# Reading One Interface Change by Change: A Minibinder for a Bacterial Transmembrane Protein

## The two chains and the site

The target was a transmembrane protein from Betaproteobacteria, and the sequence here may be a single domain of it: MKSNVSYLGAWLAAAGLAFALAFAAPNDSSVMGRLPAFMAQTLLRQPVTVPEGLPSDRTLALITFKRGQRADVESWIQGMNLRNDPSITWMRMPVLNDPGTLTGRSAVEDRLLQHYTADSERAKMVPVFTDRASFVRSAGLASTDQVYAVVVNRQGEVLARVEGQFDADKAQTLRETLRSQSF

The binder was a 65-residue minibinder, and this was its starting sequence: MNFTKEEKIIIAELFREYAEYLKKNDIEAFKKLRDAIYYTYAYGDGDPELLELMFKAMIEVEAMQ

No structure here came from an experiment, and each change in binding was a prediction, not a measurement.

The site on the target joined helical residues, among them R67, R70, T103, G104, A107, V108, R111 and R132, to a loop running through L96, N97, D98, P99 and T101. It was a mixed surface: several arginines around a small nonpolar patch, A107 and V108, with the loop alongside.

The binder met it mostly with helix 2. Y38 lay against T103, G104 and A107. Y39 touched R67, V108 and R111 and hydrogen-bonded to R70. Y41 and A42 both bonded to N97 through their backbones, and Y43 reached K66, R67 and L96. In the loop that followed, D45 formed a salt bridge with R67. From helix 3, F55 rested on P99.

## The middle of helix 2

The first variant carried Y to I at position 39. Predicted affinity rose, and the change was carried forward. The tyrosine had touched R67, V108 and R111 and hydrogen-bonded to R70. The isoleucine gave up both R67 and R70, kept V108 and R111, and added A107. A compact, nonpolar side chain probably suited the A107 and V108 patch better than a large ring with a polar hydroxyl.

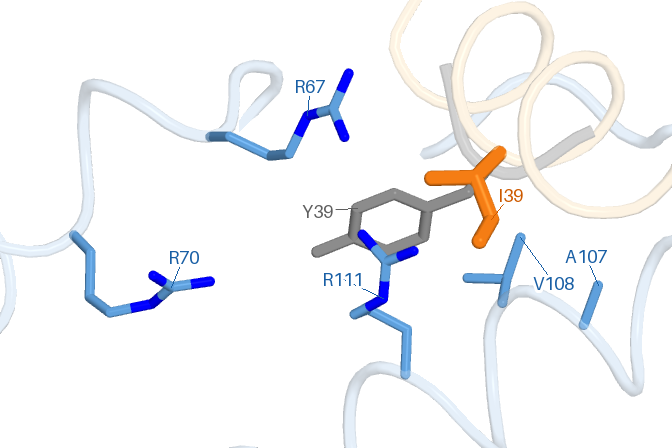
Close-up of Y to I at position 39, with the old side chain in gray, the new one in orange and the target's R67, R70, A107, V108 and R111 in blue. Each close-up shows one of several predicted models, with close polar atoms joined by dashes; a bond that most other predictions lack is treated as absent in the text.

Next came I to F at position 37. The change was predicted to be tolerated, with affinity about level, so the working design kept I37. Neither side chain had a steady contact with the target, which fits the lack of effect.

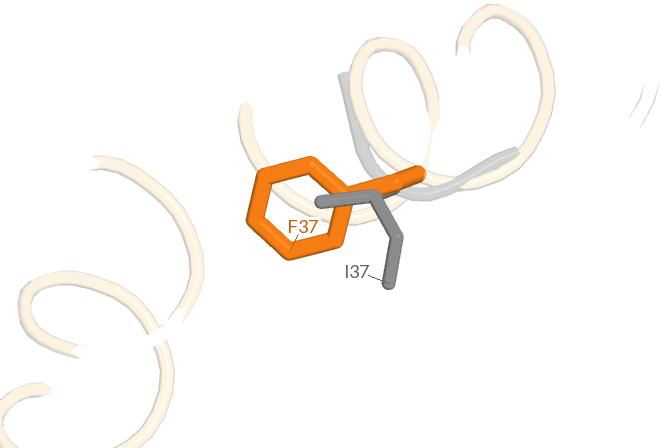
Close-up of I to F at position 37, where no target residue is close enough to be drawn.

## The end of helix 2 and the loop after it

This variant made two changes together: Y to R at position 41 and D to N at position 45. The pair was predicted to be very damaging, and neither was kept. In the working design, Y41 lay against N97 and P99, and D45 paired with R67. The variant could not be placed on the target with confidence, so there were no new contacts to compare. Both changes removed negative charge or added positive charge near an arginine-bearing surface, which may have hurt, but the two effects cannot be separated.

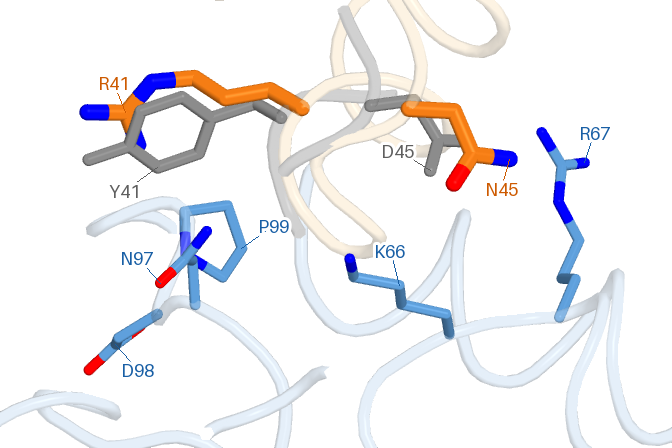
Close-up of Y to R at position 41 and D to N at position 45, with the target's K66, R67, N97, D98 and P99.

## Positions 37 and 60

Another pair followed: I to M at position 37, in helix 2, and E to K at position 60, in helix 3. Together they were expected to help, and both entered the working design. Neither residue had a steady contact with the target before or after, so the contacts do not explain the gain. Nor can it be assigned to one change or the other.

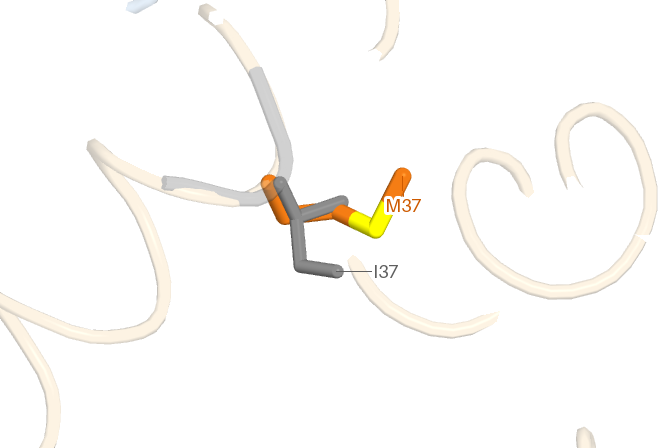
Close-up of I to M at position 37, where no target residue is close enough to be drawn.

## Helix 2 against A107 and the arginines

Here the changes were D to T at position 35 and Y to E at position 43. Predicted affinity fell steeply, and the working design stayed as it was. D35 had rested on A107, while T35 only grazed it. Y43 had covered K66, R67 and L96, with a backbone hydrogen bond to R132. E43 kept R67 and gained a salt bridge with R111, but lost the rest. The new charge pairing apparently did not make up for the lost contacts, though the pair leaves open which change cost more.

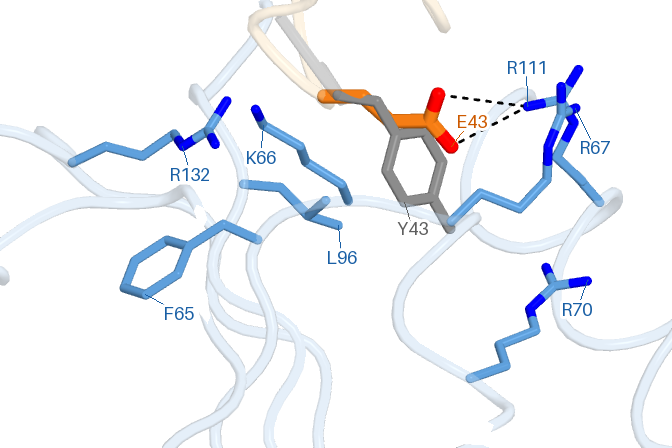
Close-up of Y to E at position 43, with the target's F65, K66, R67, R70, L96, R111 and R132.

## Helix 3 beside P99

The next variant had F to N at position 55. It was predicted to be advantageous, and N55 was carried forward. The phenylalanine had made only a nonpolar contact with P99. The asparagine's side chain hydrogen-bonded to the backbone of P99 instead. Around it, the binder's Y38 gained P99, Y41 gained D98 and I59 gained T101. A small polar side chain that can hydrogen-bond to the loop was the likely advantage.

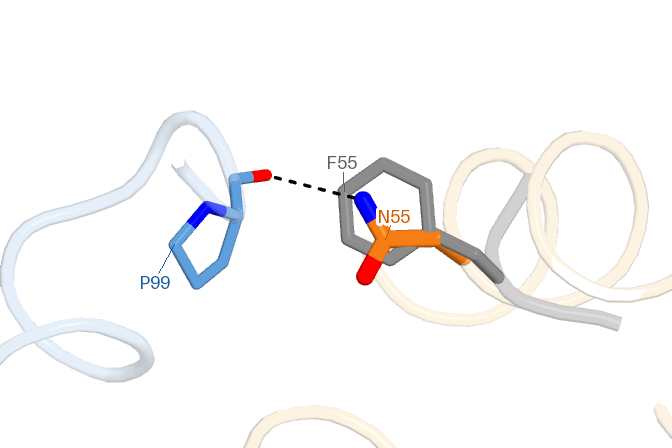
Close-up of F to N at position 55, with the target's P99.

## Position 39 in the new setting

With the other changes in place, position 39 was tested again, I to Y. The change was predicted to be harmful, and I39 stayed. Y39 recovered R67 and the hydrogen bond to R70 but lost A107. Some neighbors gained contacts, while the binder's E62 lost its hydrogen bond to T103. As before, the bonding to R70 seemed worth less than a compact nonpolar fit.

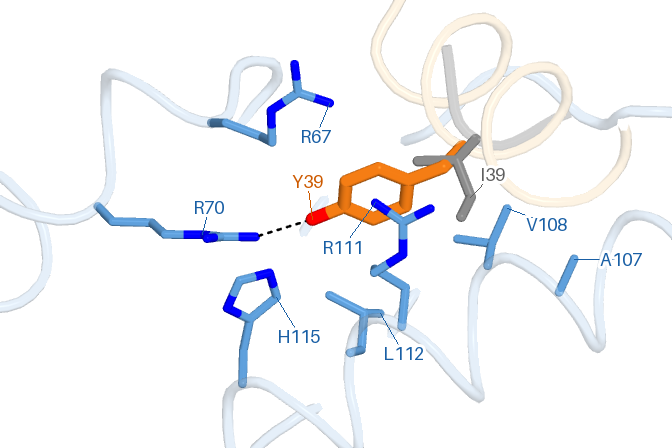
Close-up of I to Y at position 39, with the target's R67, R70, A107, V108, R111, L112 and H115.

The same position then went from I to A. Predicted affinity fell, and the working design was unchanged. A39 held on to R111 but no longer reached A107 or V108, although the binder's A42 picked up V108. Alanine was probably too small to cover the patch.

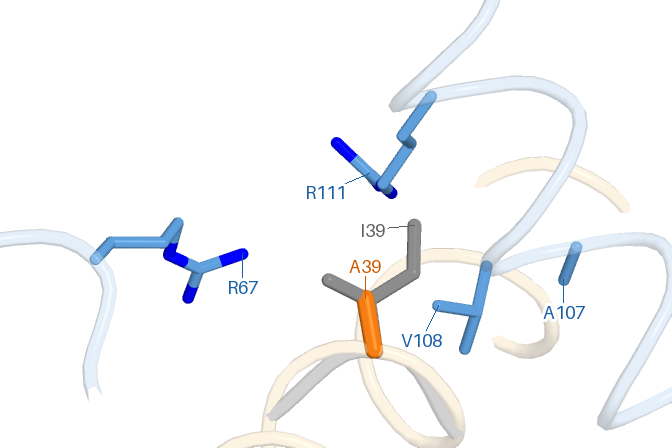
Close-up of I to A at position 39, with the target's R67, A107, V108 and R111.

## Further along helix 2: positions 42, 38 and 41

One variant changed A to G at position 42. This was expected to hurt, and A42 was retained. The backbone-to-backbone hydrogen bond with N97 survived, but the binder's I39 lost V108. Removing even alanine's small methyl group may have left the surface less well filled.

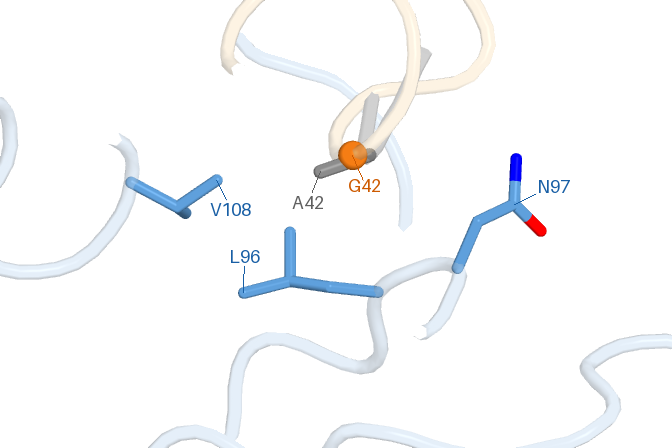
Close-up of A to G at position 42, with the target's L96, N97 and V108.

At position 38, the change was Y to M. It was predicted to be harmful and went no further. Y38 had touched P99, T103 and G104, and M38 kept only P99 and G104. Methionine is nonpolar and fairly long but has no aromatic ring, which may be what the site missed.

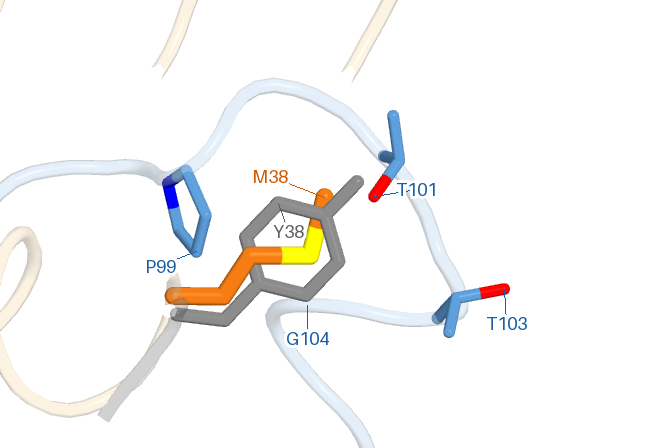
Close-up of Y to M at position 38, with the target's P99, T101, T103 and G104.

Two neighbors then changed at once: Y to N at position 41 and A to L at position 42. Predicted affinity dropped sharply, and the working design held. Y41 had lain along N97, D98 and P99, and both residues had backbone hydrogen bonds to N97. The variant had no reliable placement on the target, so its contacts say nothing firm. Losing the ring at 41 and adding bulk at 42 are both plausible causes, and this variant cannot divide the blame.

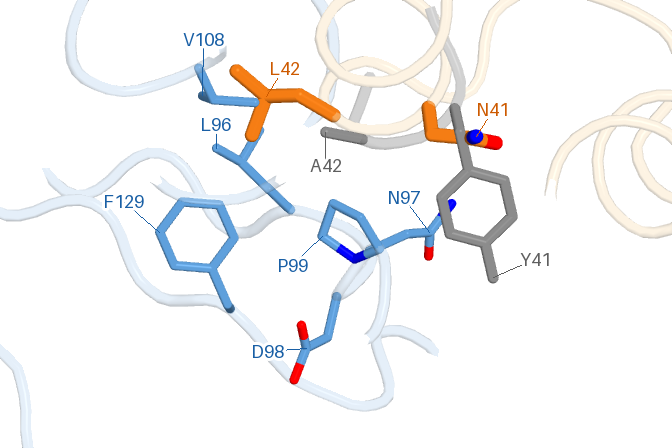
Close-up of Y to N at position 41 and A to L at position 42, laid onto the earlier design's pose, with the target's L96, N97, D98, P99, V108 and F129.

Position 42 was next changed alone, A to I. It was predicted to be very damaging, and alanine remained. Yet I42 kept the backbone hydrogen bond to N97 and touched L96, P99, V108 and F129. Counting contacts would have misled us here. The added bulk was probably too much for a close approach, and I39 again lost V108.

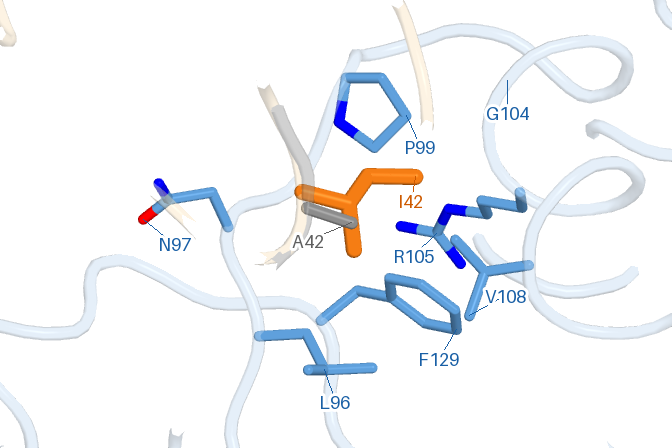
Close-up of A to I at position 42, with the target's L96, N97, P99, G104, R105, V108 and F129.

## Helix 3 beside P99, revisited

Here N became M at position 55. Predicted affinity fell heavily, and N55 was kept. M55 still lay against P99, but the hydrogen bond to that residue's backbone was gone. So were Y41's contact with D98, I59's with T101 and E62's hydrogen bond to T103. A nonpolar side chain could not replace the polar link, which probably explains at least part of the loss.

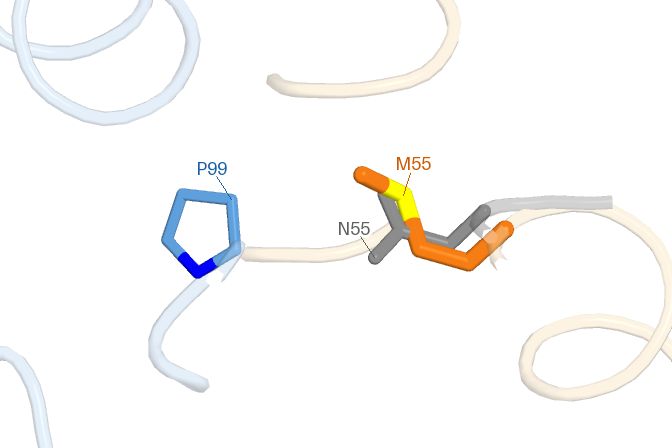
Close-up of N to M at position 55, with the target's P99.

## The aromatic residues at 41 and 43

At position 41, Y was changed to F. The change was predicted to be harmless, with no real difference in affinity, and the working design kept its tyrosine. Every contact remained: N97, D98, P99 and the backbone hydrogen bond to N97. The two side chains differ only by a hydroxyl group, which evidently mattered little here.

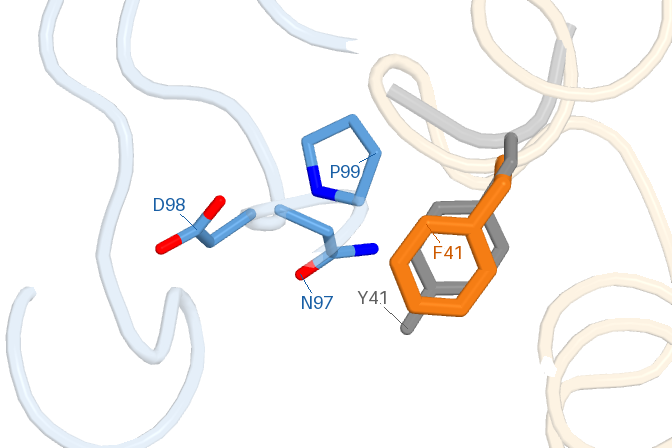
Close-up of Y to F at position 41, with the target's N97, D98 and P99.

At position 43, the change was Y to T. It was expected to hurt, and Y43 stayed. T43 kept R67 and the backbone hydrogen bond to R132 but lost K66 and L96. A small side chain without a ring probably could not span the same surface.

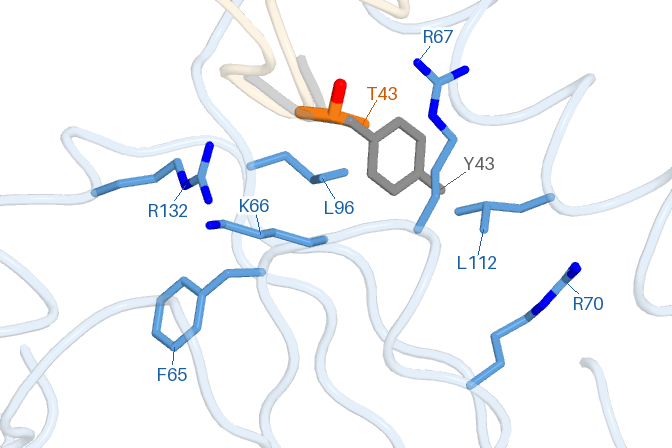
Close-up of Y to T at position 43, with the target's F65, K66, R67, R70, L96, L112 and R132.

## The final design

The best design carried four changes from the start: I to M at 37, Y to I at 39, F to N at 55 and E to K at 60. Its predicted affinity was far higher than the starting design's, and its modelled interface was confident. This is its sequence: MNFTKEEKIIIAELFREYAEYLKKNDIEAFKKLRDAMYITYAYGDGDPELLELMNKAMIKVEAMQ

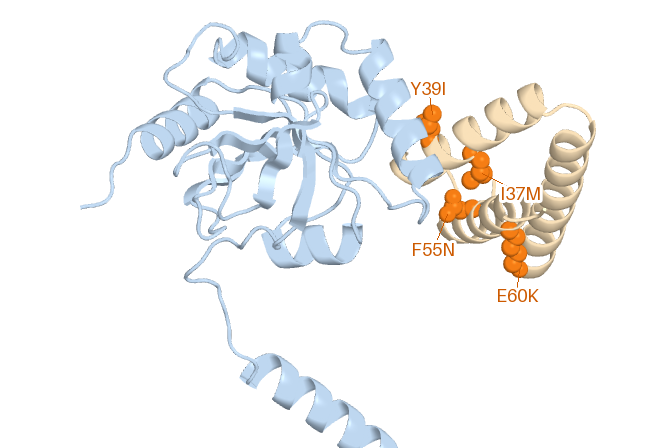
The whole final complex, with the target in pale blue, the binder in pale orange and the side chains that differ from the start as orange spheres.

## What this target wants from a binder

The predictions favor a helix 2 whose side chains are matched closely in size to the surface. Position 39 wants a mid-sized nonpolar residue against A107 and V108: isoleucine did better than both tyrosine and alanine. Position 42 wants alanine, since glycine was worse and isoleucine much worse.

Aromatic residues are favored at 38 and 43, where every replacement tried came out worse, though glutamate at 43 was tested only alongside a change at 35. At 41, tyrosine and phenylalanine served equally well. Arginine and asparagine there appeared only in damaging pairs, so the case against them is suggestive.

On helix 3, position 55 wants asparagine, whose side chain can hydrogen-bond to the backbone of P99; phenylalanine and methionine both did worse. Keeping D45 opposite R67 and D35 near A107 is sensible but unproven, because neither was changed alone. The gain from M37 and K60 is likewise shared and unexplained.

What to avoid, then, is bulk at 42, a purely nonpolar side chain at 55 and the loss of the rings at 38 and 43. A new contact or salt bridge is also no guarantee of tighter predicted binding.